Side-chain swaps in a minibinder against xanthine phosphoribosyltransferase

The target is xanthine phosphoribosyltransferase, a purine salvage enzyme from Alphaproteobacteria. The site spans short helical stretches and adjoining loops, where acidic side chains mix with prolines and other nonpolar residues. An 80-residue minibinder faces it with helices 1 and 3. All structures and binding effects here are computed predictions, not laboratory measurements.

Target sequence: MNKPSTFRETRPVSWQDVHRDSLALAGKLATEGPWHTIAAITRGGMTPAQILAIELGIRHVETIGIASYEGRDQGPPRILKACEGSGEGWLVVDDIVDTGATAEIVRTMLPEACLVAIYVKPDGEPLVDHYVTEIPQDVWIEFPWNQPATKG

Starting binder: SRRKRKKLRRRIRKVIKYLRRKIEKEPTPELEQALSDLEAIYAAVDASINSDDEAQYNRLIQAYVQFLRDYAPYLIRLAQ

Predicted complex (target, then binder):
Amino acid sequence: MNKPSTFRETRPVSWQDVHRDSLALAGKLATEGPWHTIAAITRGGMTPAQILAIELGIRHVETIGIASYEGRDQGPPRILKACEGSGEGWLVVDDIVDTGATAEIVRTMLPEACLVAIYVKPDGEPLVDHYVTEIPQDVWIEFPWNQPATKG
Amino acid sequence: SRRKRKKLRRRIRKVIKYLRRKIEKEPTPELEQALSDLEAIYAAVDASINSDDEAQYNRLIQAYVQFLRDYAPYLIRLAQ
């Protein structure tokens, strides 16, 4: 009857954690490829994508704009900016894959792309090609770009 | 072509795993049909895993892309 909308736990992630884990992800990806293009799923994918682009030597950078509803009503995600092509040789980067809704869009948009994230949750994990850590479904990850910069 | 088939097979197996998890949470006839159709595509890729025939690979990837397009409304709607 009621939808599960509460989290059991909030787990903060530091900038240092993001950097360390993005480097680990780059190490996994270096043994694959070649990679021609990297696309950040905006906004959360931008930081890890920048780190990966430098580490893997990828100069062609794209963005994929996907917005989910926040606040009042649940609805399907909205595509703000798409990319075209088969996705062969593309890395598509997000910070975390939770339910897999964004990943479903990426799979349809760029069927041959490699989708990666720092973290995944069980519901979305099957749609992600590489990741660093699986997080329980009922845990909220608070990334440093979502944390208050000051106490005030 | 052989490397591409192995990547496609792995990709399809992952989407099958995703579909099975969604079905476990909320079975619907549409999701069960999607799983059946995708398992058929998986079998076709698997049966030709050692082939180098590029035209055959192109047909297999197109079948997979068409599957994604056919079922996107159900997958996206149910994934919210």

Each step swaps binder residues in the baseline, the best design so far.

Step 1. R3N/R11E/K14V changes helix 1. Binder R3 has no lasting contact, and K14 rests on target P126. R11 lies against target R107 despite their like charges, hydrogen-bonds to the P111 and A113 backbone, and forms a salt bridge with D129. Predicted call: sharply reduced binding, with no reliable pose. Glutamate could repel target D129 and cannot donate those hydrogen bonds, though the swaps are not separated.

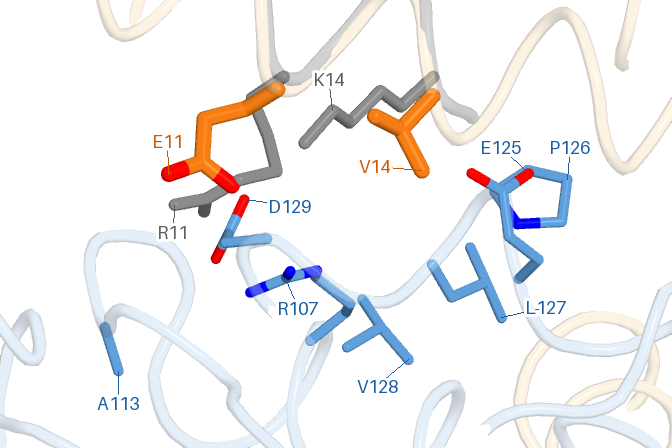
R11E/K14V near target R107, P126 and D129, with old side chains gray, new ones orange and target residues blue. In every panel, a dashed line is a polar contact in that particular model; the discussion ignores those that don't recur across predictions.

Step 2. K14I/K17N/I76N alters both lysines that lean on target P126, of which K17 also pairs with target E125. On helix 3, I76 touches target I105. When introduced, these swaps are predicted to impair binding severely, and no convincing pose emerges. Lost positive charge and lost nonpolar contact could both contribute.

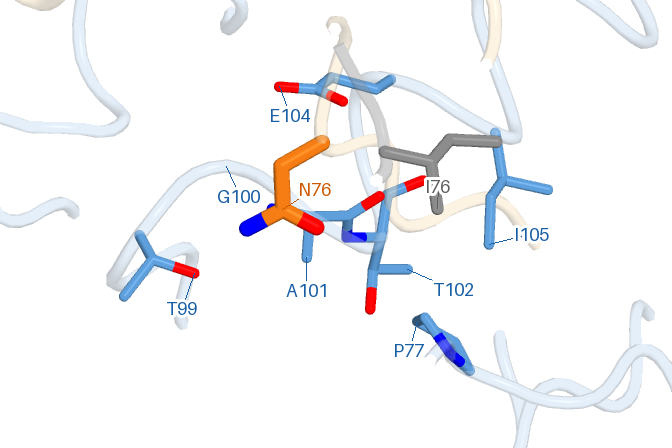
I76N near target E104 and I105.

Step 3. R11M/I76M/Q80P replaces the arginine bridging to target D129, the isoleucine on target I105 and the terminal glutamine, which has no regular partner. Our model suggests that this greatly hinders recognition, leaving the placement uncertain. Methionine is long but lacks arginine's charge and hydrogen-bond donors, one plausible cause.

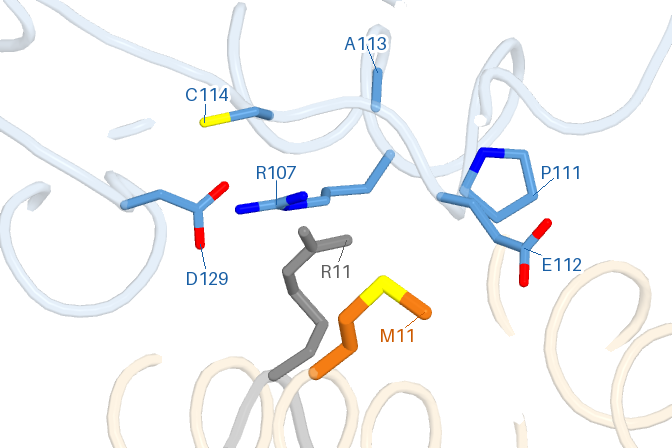
R11M near target R107, P111 and D129.

Step 4. K14F/I76S changes the side chains resting on target P126 and I105, respectively. For this binder, predicted association is strongly disfavored relative to the baseline, with no dependable pose. Phenylalanine removes a charge near an acidic patch and serine gives up nonpolar bulk; either may matter.

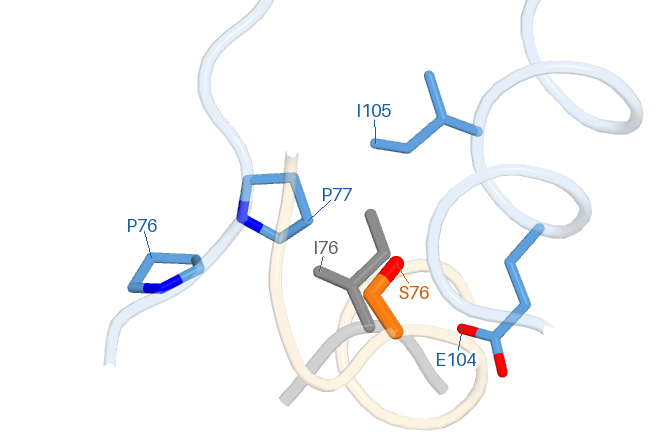
I76S near target E104 and I105.

Step 5. R21K shortens a helix 1 side chain that hydrogen-bonds to the backbone of target P122. The predicted verdict is improved binding, and this becomes the baseline. Lysine keeps that bond. Elsewhere, binder A72 settles against target T108, while binder K4 loses its salt bridge to target E88. A small adjustment in fit may be responsible, since the bond at position 21 does not explain the gain.

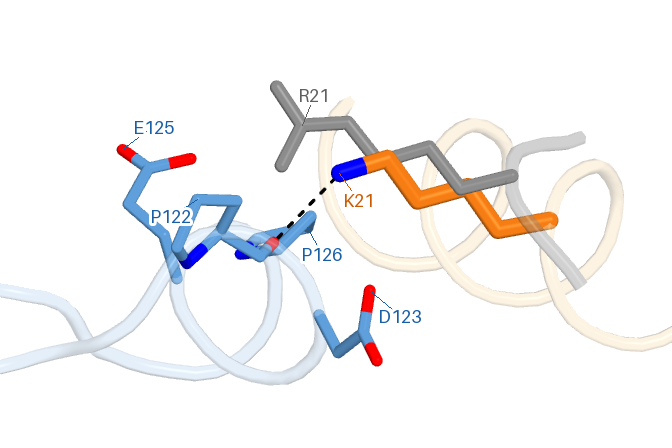
R21K near target P122, D123 and P126.

Step 6. R11L/Y18I replaces the partner of target D129 and a helix 1 tyrosine that hydrogen-bonds to target E104 while lying against E104, P126 and L127. The binder bearing these swaps is predicted to underperform the baseline by far and finds no trustworthy pose. Leucine cannot reproduce arginine's polar bonds, and isoleucine may cover the tyrosine's patch poorly.

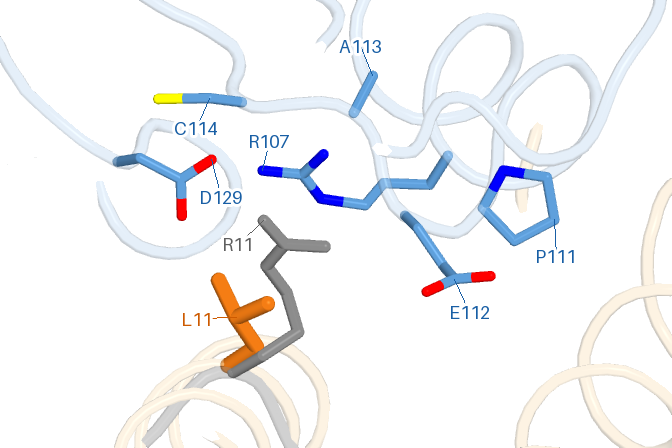
R11L near target R107, A113 and D129.

Step 7. Next is R11H/V15K/K21R. Binder R11 holds target D129 and nearby backbone, V15 grazes target L127, and K21 bonds to target P122. Predicted call: much weaker binding, without a settled pose. Histidine is shorter than arginine and mostly neutral, but the new lysine beside a leucine and the reversal of step 5 may also cost something.

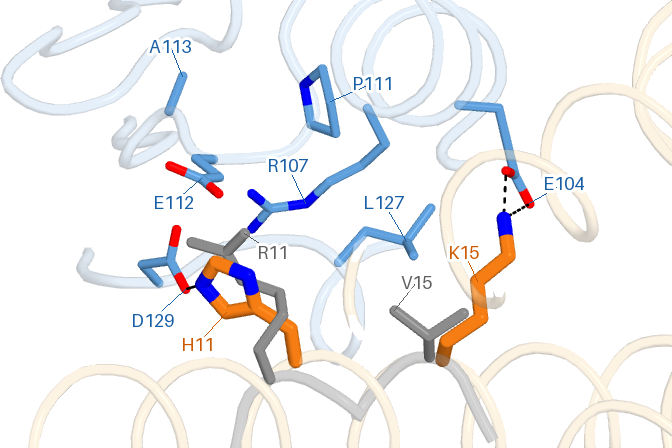
R11H/V15K near target R107, L127 and D129.

Step 8. L75D changes a helix 3 leucine that only brushes target E104. On its own, this swap is predicted to impair binding heavily, and the pose becomes unreliable. Aspartate probably places negative charge too near that glutamate, and it also favors helix less than leucine does. Even a light contact can restrict what a position accepts.

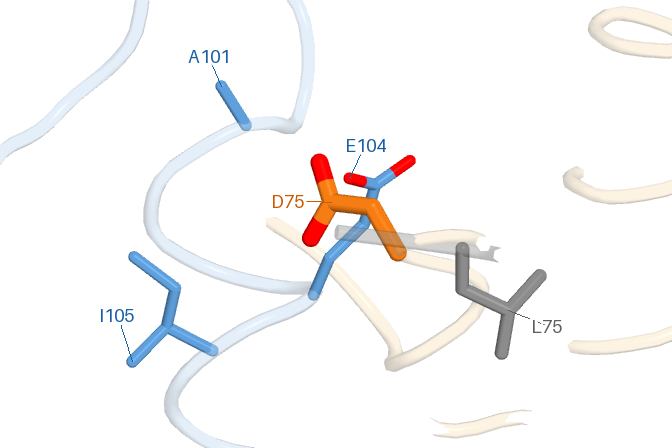
L75D near target A101, E104 and I105.

Step 9. R11Q changes only the arginine that links target D129 with the P111 and A113 backbone. Our model suggests a large loss of recognition, with no credible pose. Glutamine can donate hydrogen bonds, so polarity alone seems insufficient. Arginine's reach and charged, multi-donor tip are probably needed, which fits the earlier replacements here.

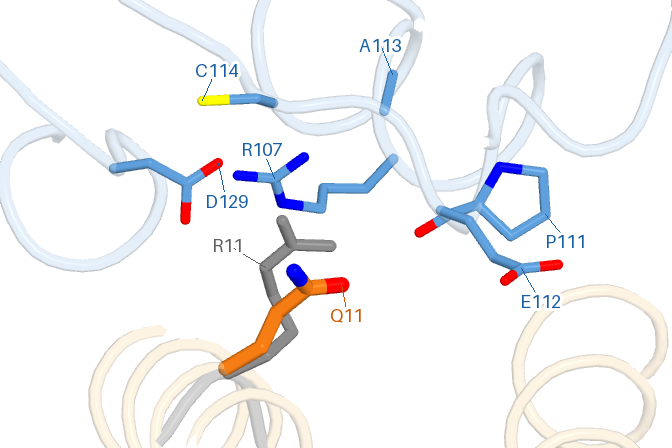
R11Q near target P111, A113 and D129.

Step 10. Y18R/I61R/I76E puts charges at three uncharged positions. Binder Y18 covers target E104, P126 and L127; I61, on helix 3, touches target E112; and I76 now contacts target E104, I105 and T108. Predicted association is strongly disfavored relative to the baseline. The pose shifts: R18 lies on target P122 and P126, E76 on A101, and R61 meets P111 and pairs with E112. Binder K17 and K21 lose their holds. New salt bridges from binder K4 and K14 apparently cannot make up for the disrupted fit.

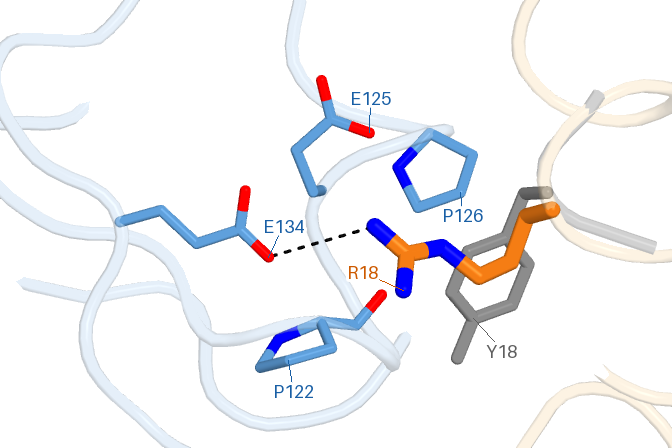
Y18R near target P122, E125 and P126.

Step 11. K14R/I61R changes the lysine now hydrogen-bonded to the backbone of target V128 and the isoleucine against target E112. The predicted verdict is improved binding, and both swaps enter the baseline. R14 forms a salt bridge with target E125, hydrogen-bonds to the E125 and P126 backbone, and rests on P126. R61 stays against target E112 and adds a salt bridge. Both arginines plausibly suit their acidic neighbors, though neither is tested alone.

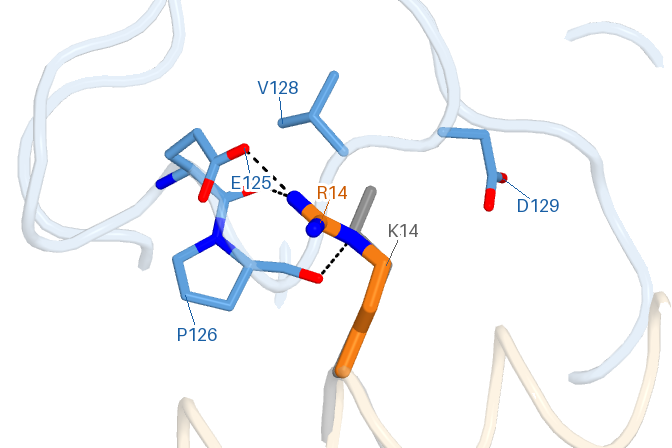
K14R near target E125, P126 and V128.

Step 12. L78K/A79E alters the end of helix 3. Binder L78 nestles against target P77, I79 and I105, while A79 touches target P76 and shares a backbone hydrogen bond with P77. This binder is predicted to underperform the baseline. K78 moves to target Q74 and G75, and E79 hardly reaches Q74, although binder I76 gains a hydrogen bond to target E104 involving backbone. Charged side chains probably suit the original nonpolar patch poorly.

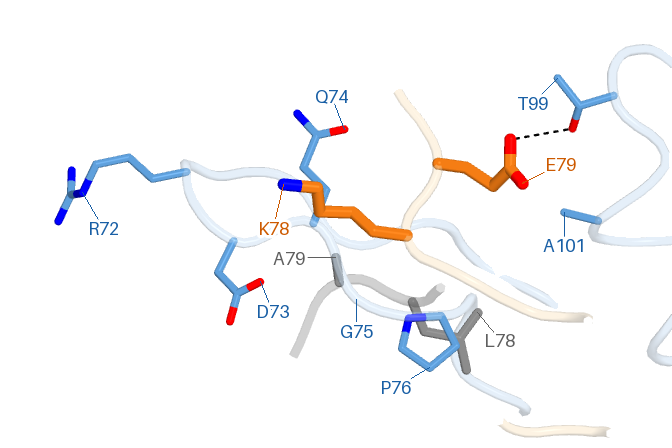
L78K/A79E near target Q74, G75 and P76.

Step 13. Now Y18F, which removes the hydroxyl that bonds to target E104. Predicted call: binding is essentially unchanged, and the baseline keeps tyrosine. Phenylalanine still lies against target E104, P126 and L127, suggesting that the ring matters more than the hydrogen bond.

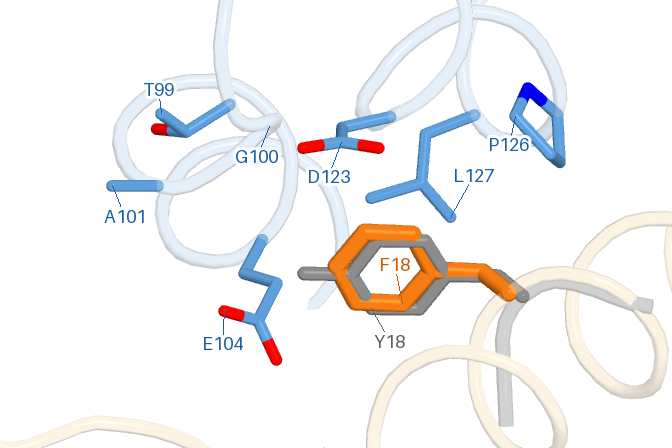
Y18F near target E104, P126 and L127.

Step 14. R11W/L68V/R77M replaces the arginine paired with target D129, a helix 3 leucine on target P111 and an arginine that skims target P76 and P77. When introduced, the set is predicted to impair binding drastically, with no well-defined pose. Losing R11 may be enough, as in step 9, so little can be inferred about the other swaps.

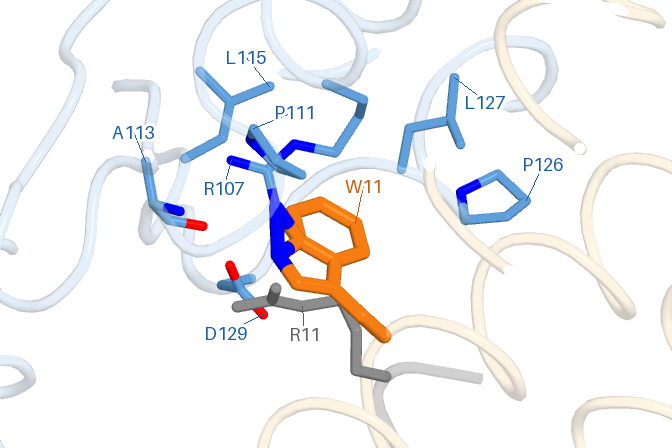
R11W near target R107, P111 and D129.

Step 15. K4R changes a helix 1 residue with no persistent target contact in the baseline. Our model suggests that it leaves recognition about the same, and it is not kept. Arginine finds no partner either, which likely explains the result.

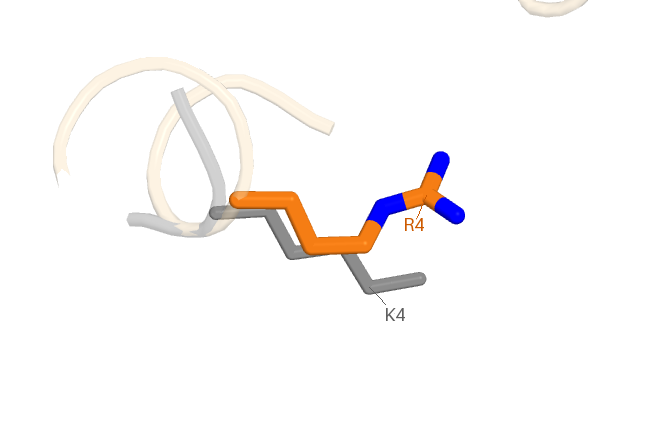
K4R, with no target residue close enough to be drawn.

Step 16. Y18F/D70N/P73A combines removal of the hydroxyl bonded to target E104 with swaps at two helix 3 positions that lack stable target contacts. Predicted association is favored over the baseline, and all three are kept. F18 retains the ring's contacts and adds target G100, while N70 and A73 stay unengaged. Binder Y71 now hydrogen-bonds to target E104, and L75 presses against it. Binder I76 releases target E104 and I105, and L78 releases P77. Since Y18F alone was neutral, removing a proline and a negative charge may help helix 3 reseat, but the contributions are unresolved.

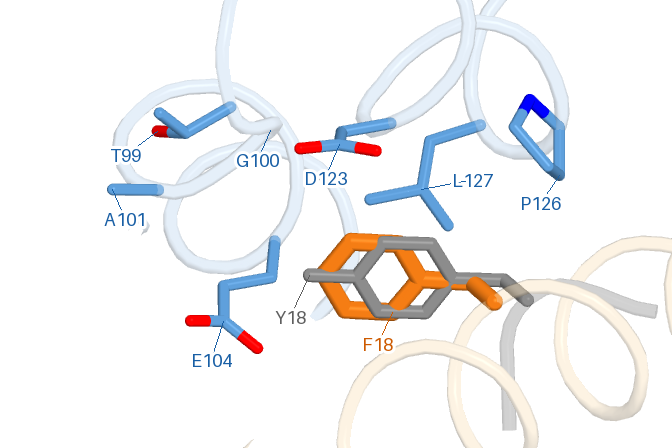
Y18F near target G100, E104, P126 and L127.

The best design carries K14R/Y18F/R21K/I61R/D70N/P73A. It is predicted to bind far better than the start, with a confidently modelled interface.

Final binder: SRRKRKKLRRRIRRVIKFLRKKIEKEPTPELEQALSDLEAIYAAVDASINSDDEAQYNRLRQAYVQFLRNYAAYLIRLAQ

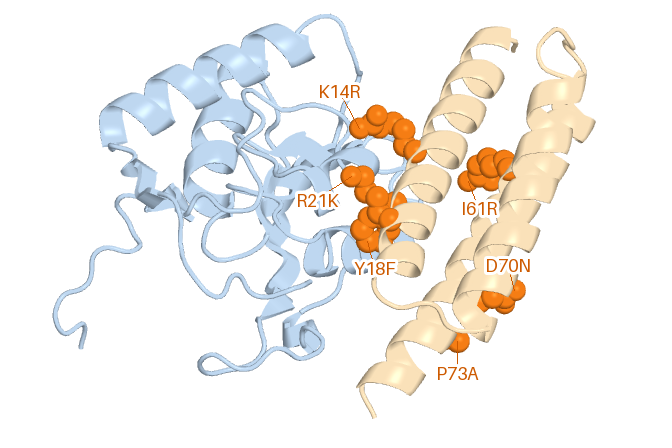
The final complex, with the target pale blue, the binder pale orange and side chains that differ from the start as orange spheres.

On binder helix 1, the predictions favor arginine at 11, reaching target D129 and the P111 and A113 backbone; every variant replacing it loses a reliable pose. They also favor an aromatic ring at 18 over target P126 and L127, with the hydroxyl optional, and lysine at 21 for the target P122 backbone. Positive side chains meet the target's acids: R14 and K17 at E125, K22 at E104, K25 at D123 and, from helix 3, R61 at E112.

Further along helix 3, the predictions favor nonpolar L68, A72, L75 and A79 against target P111, T108, E104 and P76, with Y71 bonding to E104. N70 and A73 are supported only as part of a combination. The clearest things to avoid are replacing binder R11 and putting aspartate at 75. Combined swaps also argue, less firmly, against nonpolar residues at 14, nonaromatic ones at 18, polar ones at 76 and charges at 78 and 79.